User: The target is bacterial aspartate 1-decarboxylase.

Target sequence: MLLTVLKSKIHRAVVTETNLEYVGSITIDEELMEAAEIYPYEQVHVWNITNGSRLITYALKGERGSGVICINGAGAHHNRVGDRVIIAAFAQVEKEKIFSFSPKILLVNAENKIETLLEN

Starting minibinder: HFLIFRIPDRVDEAYLRRFARRLRRRARRAEDGPLGRALRRVYARVRAALDALGPDGSSDERAMRRLVVSSAVELRRGRREERERRQQ

Computed backbone of the complex, before any changes:
């Protein structure tokens, strides 16, 4: 039996840009994606702490080291530059392996640079 | 029991040297396994970066910080792999 569990989380990142005219996605600094083990086109949830909105989209690589978090497409209606968001990815894990599975969690500072790495 | 790896906003040469000393100490004590191998690889990379610094301090703090971040990510993976092997 496969369970859907938290695989990766980027906690309290700052939205740096929105682009209503681009295809629906979220562009994330590649350094953050690598550290969180989030891959291009992987499905991610975006939870806006500032206003409570939630969306599901996919990740695109942003310039490494830029700190970019850009909400593209219709998501731009519900996310503003400066908002704080949680970006979460989930994986399907065999039930028998659940207790050895650990999510990759990042805490970032106000410039979206990695401040803390967590893993159980 | 979370592993916590905190990375300062700025990484200068002094920080990188302290990081390298901690890596060396851990690598010497580590058992042969995924974490031990990761520690040795990361230490070698950090050591090489320190050896490439000039006496005038022509250092790139952003590059040093990226090295510390990538090192932390690799060590996290090695620890996870070692824990998984011990549970088999």

All structures and binding changes here are computed predictions rather than measurements.

What does the binder swap Arg79→Lys do?

Reply: Predicted binding stays about the same, so the starting sequence remains the working design. Arg79, in the binder's third helix, only grazes target Glu119 and Asn120, and lysine makes no lasting contact.

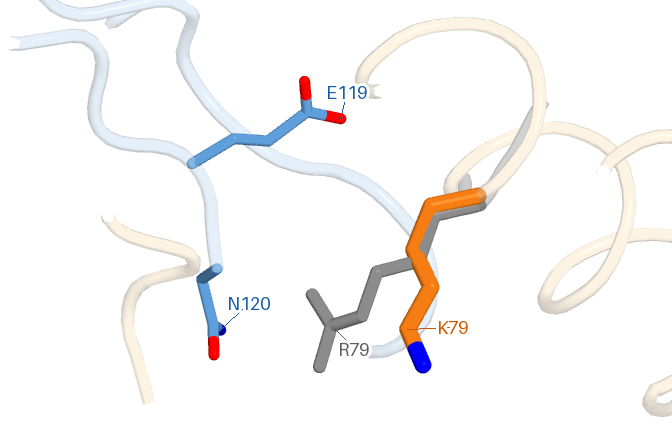
Arg79→Lys, with the old side chain gray, the new one orange, and target Glu119 and Asn120 blue. The close-ups each come from a single predicted structure, whose polar contacts are dashed; only those that persist from model to model count as bonds in the text.

User: What about Ile4→Val + Phe5→Asp?

Reply: This variant is predicted to weaken binding greatly. In the binder's first strand, Ile4 rests against target Leu118, while Phe5 touches target Leu117 and hydrogen-bonds to its backbone. The variant has no reliable pose, perhaps because a shorter side chain and a charged one suit these leucines poorly.

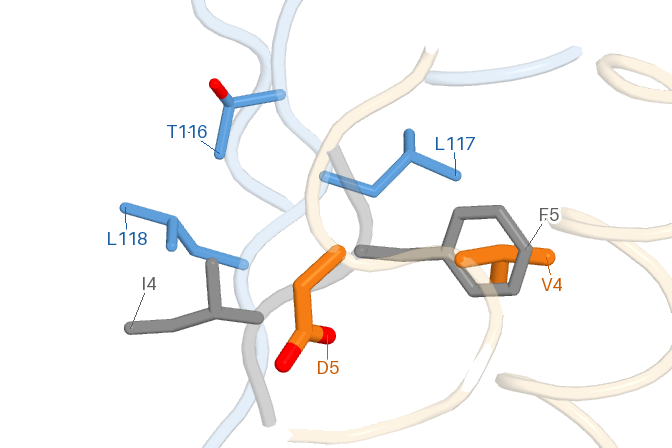
Ile4→Val + Phe5→Asp overlaid on the earlier pose, by target Thr116, Leu117 and Leu118.

User: And His1→Trp + Arg65→Gln?

Reply: Binding is predicted to weaken sharply. Loop residue His1 only brushes the target's last two residues, while helical Arg65 hydrogen-bonds to the backbone of target Ile114. The variant cannot be placed confidently, and neither swap can be blamed alone.

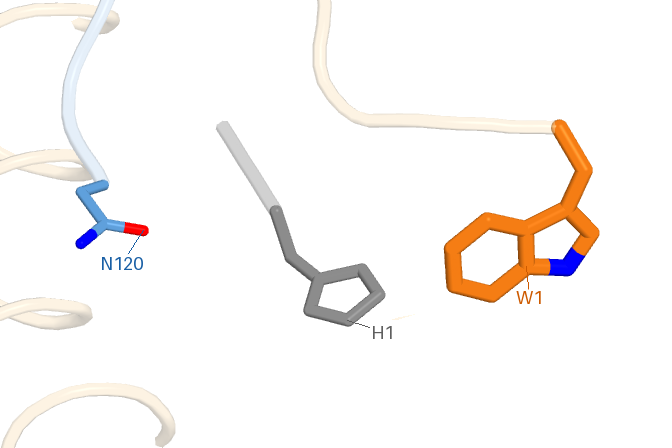
His1→Trp overlaid on the earlier pose, near target Asn120.

User: How does Arg80→Lys + Arg83→Pro fare?

Reply: It leaves predicted binding essentially unchanged and is not kept. Arg80 forms salt bridges with target Glu37 and Glu119, and lysine retains the second. Proline can disrupt a helix, but position 83 lies near the binder's end and hardly meets the target, which may explain the tolerance.

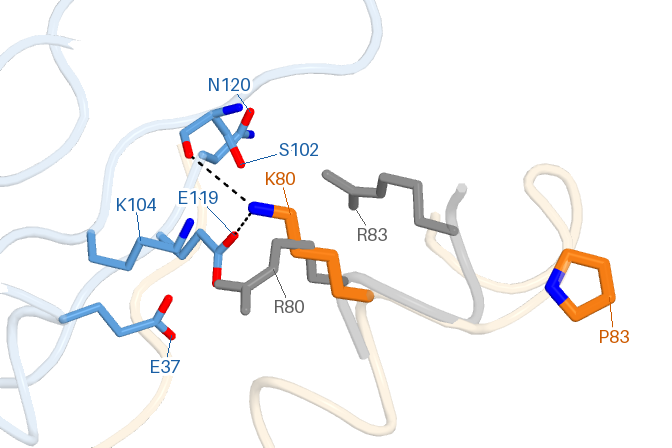
Arg80→Lys + Arg83→Pro with target Glu37, Lys104, Glu119 and Asn120.

User: What happens with Phe2→Leu + Leu3→Phe?

Reply: The pair is predicted to strengthen binding greatly and becomes the working design. Leu2 keeps contact with target Asn120 but leaves target Glu119, which Phe3 now lies against while preserving their backbone hydrogen bond. Binder Ile7 and Ala72 gain contact with target Leu117 as Phe5 loses it. The broad ring at position 3 may cover the target strand better, though both swaps arrive together.

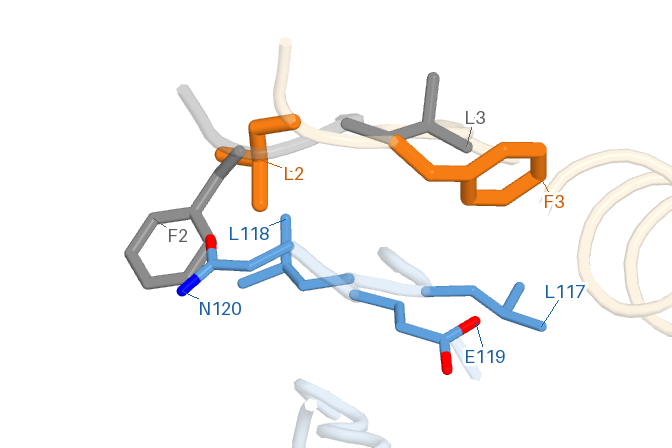
Phe2→Leu + Leu3→Phe along target Leu117 through Asn120.

User: What does Phe5→Tyr do?

Reply: The added hydroxyl is predicted to weaken binding substantially. The backbone bond to target Leu117 survives, but binder Ile7, Asp9 and Val69 lose contacts with target Leu117, Asn109 and Glu31, respectively, while others form. A polar tip may shift the fit, although position 5's own contacts do not explain the drop.

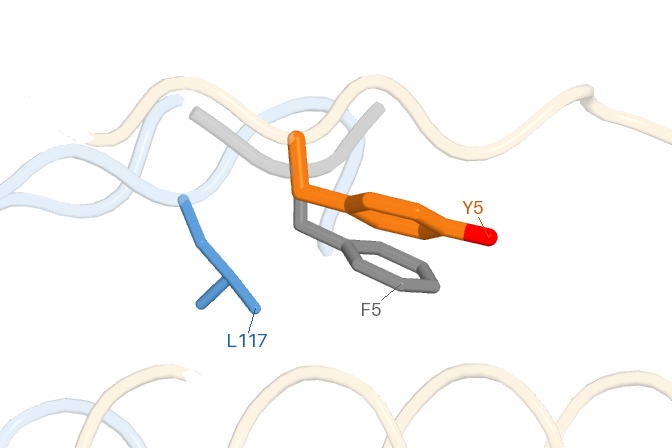
Phe5→Tyr beside target Leu117.

User: And Ile7→Phe + Arg80→Phe?

Reply: Together they are predicted to weaken binding greatly. In the strand, Phe7 keeps its backbone bond to target Glu115 and packs more widely. Phe80 touches target Phe101 and Glu119 but cannot make arginine's salt bridges. The extra nonpolar contact may not repay the lost charge pairing.

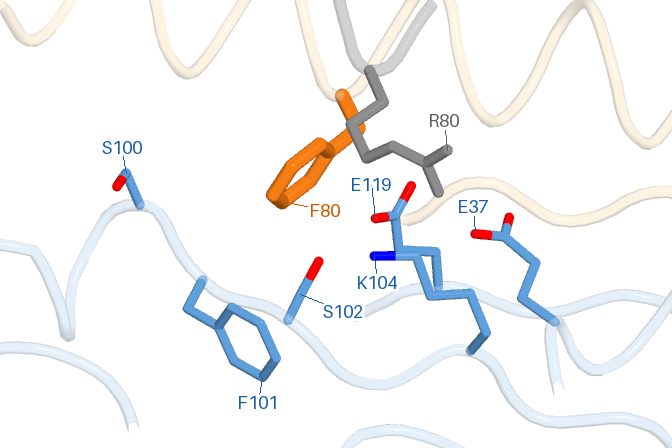
Arg80→Phe among target Glu37, Phe101, Lys104 and Glu119.

User: What about Phe3→Met + Val73→Trp?

Reply: Predicted binding is far weaker, with no dependable pose. Methionine replaces the ring lying against target Glu119, and tryptophan puts bulk where the small helical Val73 meets target Ala35. Lost packing, crowding or both could be responsible.

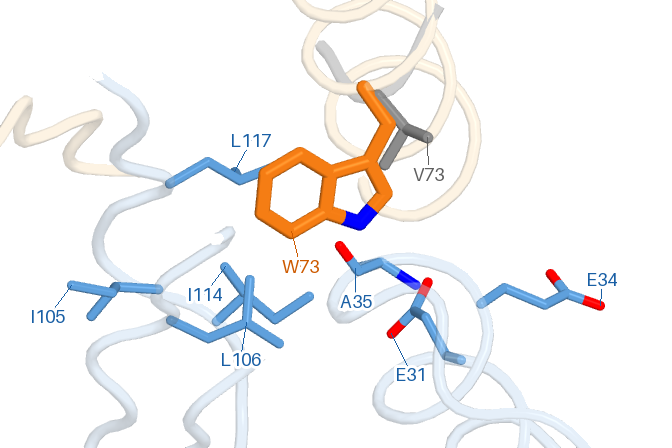
Val73→Trp overlaid on the earlier pose, near target Glu34, Ala35, Leu106 and Leu117.

User: How about Ala72→Lys + Arg76→Lys?

Reply: These helix swaps are predicted to weaken binding severely, leaving the pose uncertain. Ala72 sits against target Leu117, probably a poor place for a charge. Arg76 hydrogen-bonds to the backbone of target Ala35 and pairs with target Glu37, an arrangement lysine may struggle to reproduce without arginine's branched tip.

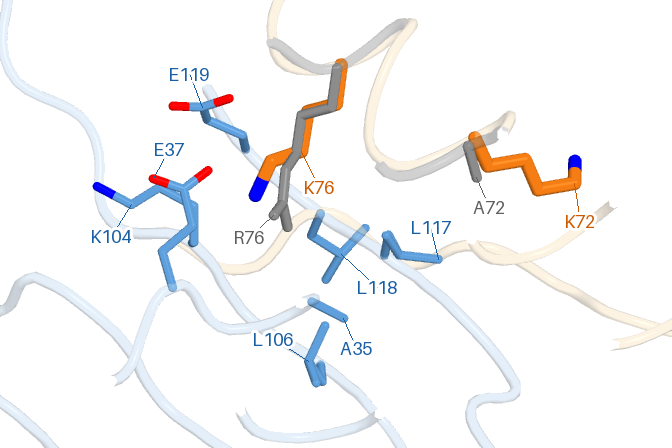
Ala72→Lys + Arg76→Lys overlaid on the earlier pose, by target Ala35, Glu37 and Leu117.

User: And Ala72→Met + Arg76→Phe?

Reply: Binding is again predicted to weaken greatly. Met72 still touches target Leu117, and Phe76 lies against target Lys104 and Leu117 through Glu119. Arginine's hydrogen bond and salt bridge are gone, however, suggesting that packing alone is a poor substitute.

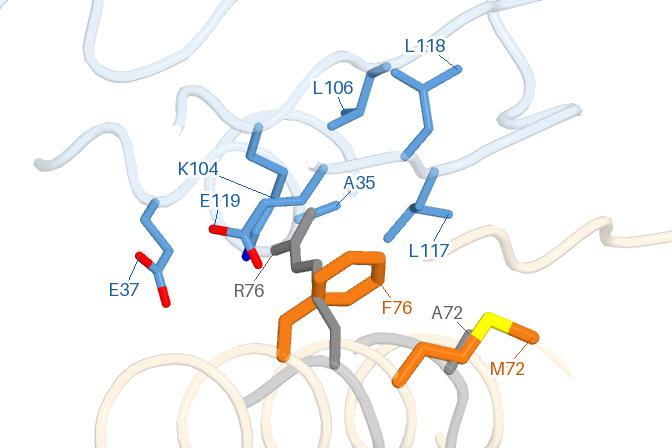
Ala72→Met + Arg76→Phe with target Ala35, Glu37, Lys104 and Leu117.

User: What comes of Ala72→Gly + Arg76→Pro?

Reply: This variant is predicted to weaken binding drastically and has no trustworthy placement. It removes the methyl group touching target Leu117 along with arginine's polar contacts. Glycine and proline also disfavor helices, so the third helix itself may suffer.

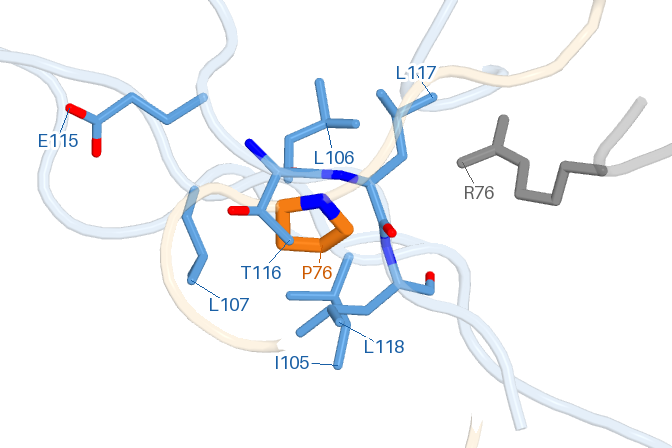
Arg76→Pro overlaid on the earlier pose, near target Leu106 and Leu117.

User: What about Asp9→Thr + Val69→His?

Reply: Much weaker binding is predicted. Loop residue Asp9 hydrogen-bonds to target Asn109 while sitting near the like charge of target Glu115, and helical Val69 rests on target Glu31. Histidine might crowd that spot, but without a reliable pose the cause is unclear.

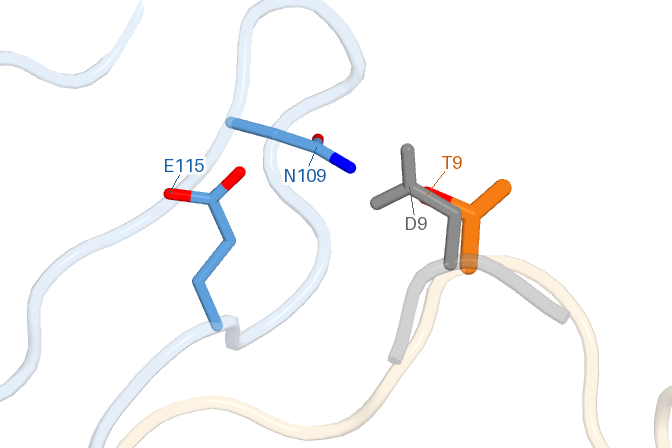
Asp9→Thr overlaid on the earlier pose, by target Asn109 and Glu115.

User: How does Leu2→Arg fare?

Reply: It is predicted to strengthen binding and joins the working design. Arginine keeps leucine's contact with target Asn120 and adds a hydrogen bond, plausibly a better match for this polar chain end. Elsewhere, binder Phe5 regains target Leu117 and binder Val69 reaches target Ile114, though Asp9 loses its hydrogen bond.

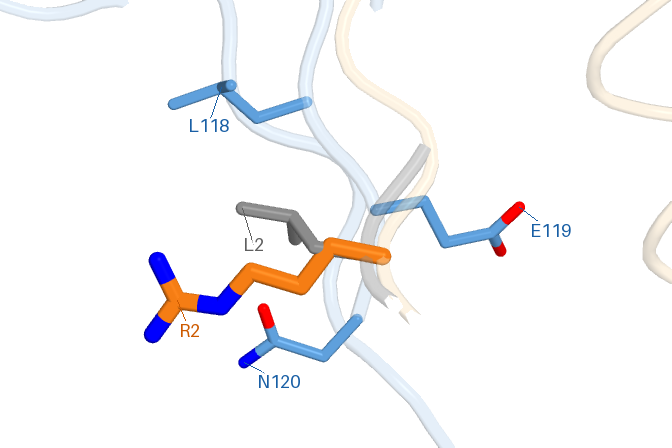
Leu2→Arg beside target Leu118, Glu119 and Asn120.

User: And Phe3→Arg?

Reply: This swap is predicted to weaken binding greatly. The backbone bond persists, but the ring's packing against target Leu117 and Glu119 disappears, and binder Arg2 loses hold of target Asn120. Despite the nearby acid, position 3 seems to benefit more from a ring than from a positive charge.

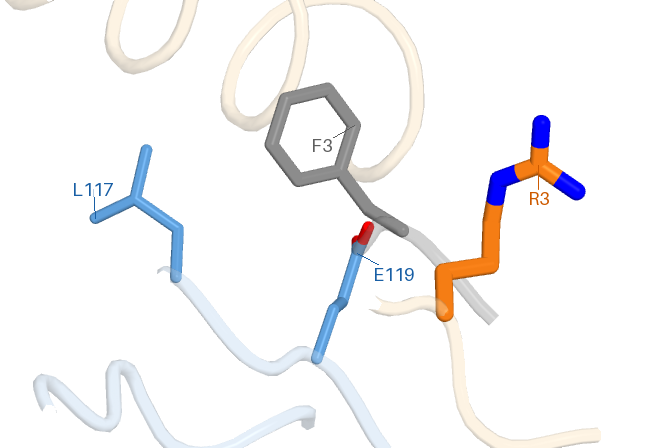
Phe3→Arg with target Leu117 and Glu119.

User: What does Phe5→Met + Ser70→Arg do?

Reply: Binding is predicted to weaken. Met5 keeps the backbone bond to target Leu117 but loses the side-chain contact, while helix position 70 has no steady target partner before or after. Losing the ring is the likelier cause, though it is not isolated.

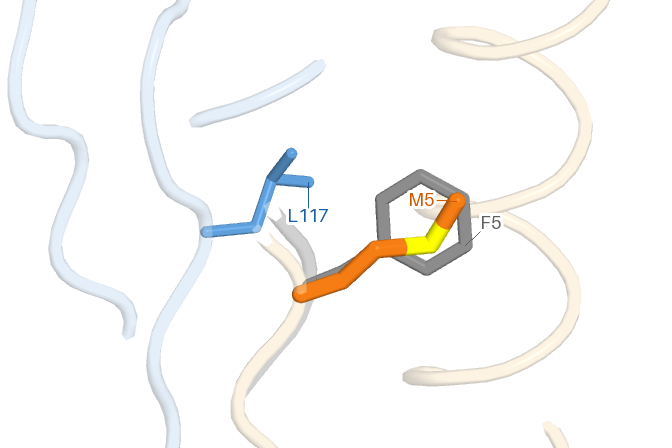
Phe5→Met next to target Leu117.

User: What about Arg79→Gln + Arg80→Asn?

Reply: The pair is predicted to weaken binding sharply. Position 79 contributes little contact either way, but short, neutral Asn80 gives up the salt bridges to target Glu37 and Glu119. Binder Phe3 and Phe5 also lose packing. Since lysine is tolerated at each position, positive charge probably matters here.

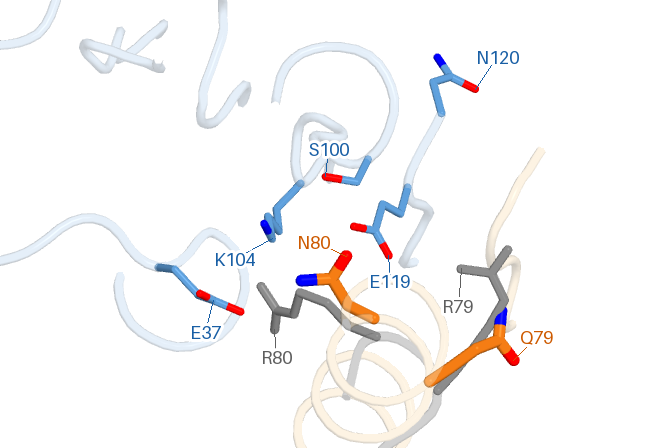
Arg79→Gln + Arg80→Asn near target Glu37, Lys104 and Glu119.

User: And Asp9→Ser + Arg66→Ser?

Reply: This variant is predicted to strengthen binding and becomes the working design. Ser9 makes no lasting contact but removes a negative charge near target Glu115. In the helix, Arg66 lies against target Arg64, whereas Ser66 hydrogen-bonds to target Glu31. Both swaps may relieve repulsion, and their contributions cannot be separated.

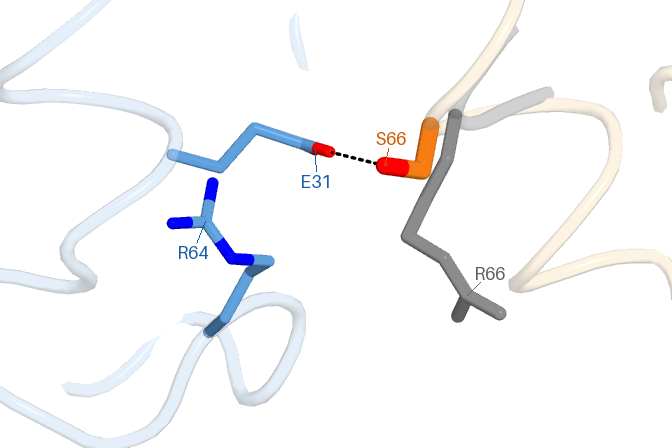
Arg66→Ser with target Glu31 and Arg64.

User: What happens with Arg2→Ser + Val73→Leu?

Reply: Predicted binding holds roughly steady, so the working design stays. Ser2 preserves both the hydrogen bond and the packing with target Asn120. Leu73 reaches beyond target Ala35 to Glu34 and Leu117, but binder Ser66 and Ala72 lose their contacts, possibly cancelling the gain.

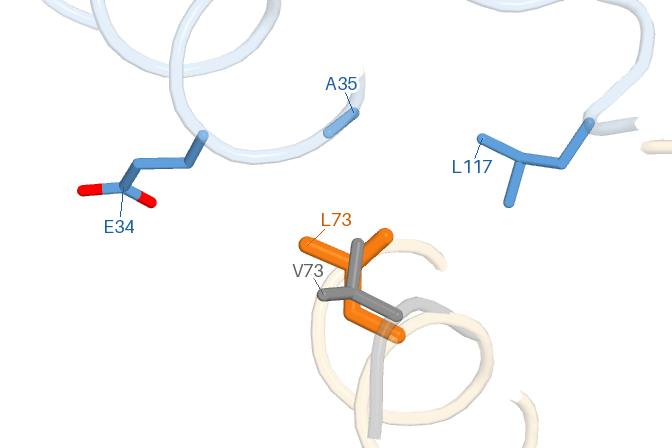
Val73→Leu among target Glu34, Ala35 and Leu117.

User: How about Ile4→Thr?

Reply: Little change in binding is predicted, and Ile4 is retained. Threonine, branched like isoleucine, still rests against target Leu118, so this strand position appears to tolerate some polarity.

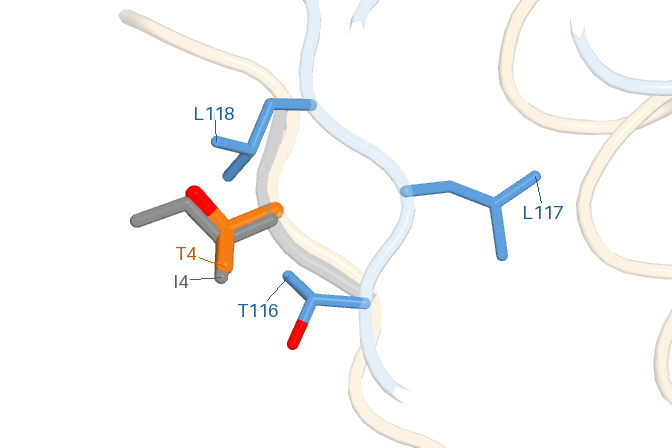
Ile4→Thr beside target Thr116, Leu117 and Leu118.

User: Which design comes out best?

Reply: The one carrying Phe2→Arg + Leu3→Phe + Asp9→Ser + Arg66→Ser, which is predicted to bind far more strongly than the start.

Final sequence: HRFIFRIPSRVDEAYLRRFARRLRRRARRAEDGPLGRALRRVYARVRAALDALGPDGSSDERAMRSLVVSSAVELRRGRREERERRQQ

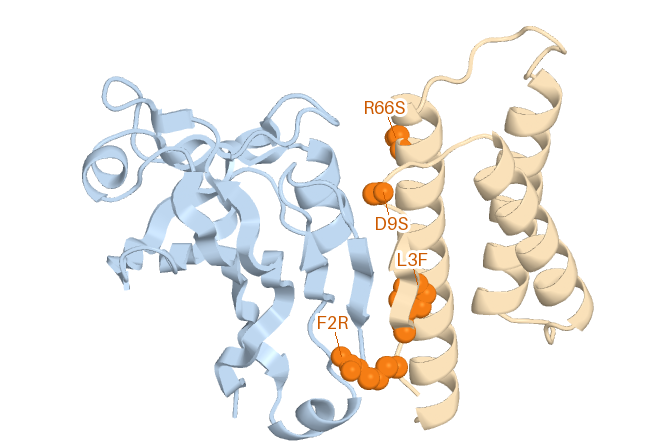
The final complex, with the target pale blue, the binder pale orange and side chains that differ from the start as orange spheres.

User: What does this target want from a binder?

Reply: The predictions favor a strand whose positions 3, 5 and 7 pair with the backbone of target Glu119, Leu117 and Glu115. Phenylalanine does best among the residues tried at 3 and 5. Position 4 accepts isoleucine or threonine, and position 2 suits a side chain that hydrogen-bonds to target Asn120.

On the binder's helix, they favor compact nonpolar residues at 69, 72 and 73, arginine at 76 for target Ala35 and Glu37, and a positive charge at 80 for target Glu37 and Glu119. Serines at 9 and 66 are favored together, probably because they avoid like-charge neighbors.

The predictions disfavor arginine at 3 and tyrosine at 5. Judging from paired swaps, they also argue against tryptophan at 73, helix breakers at 72 and 76, and trading the helix's salt bridges for aromatic packing.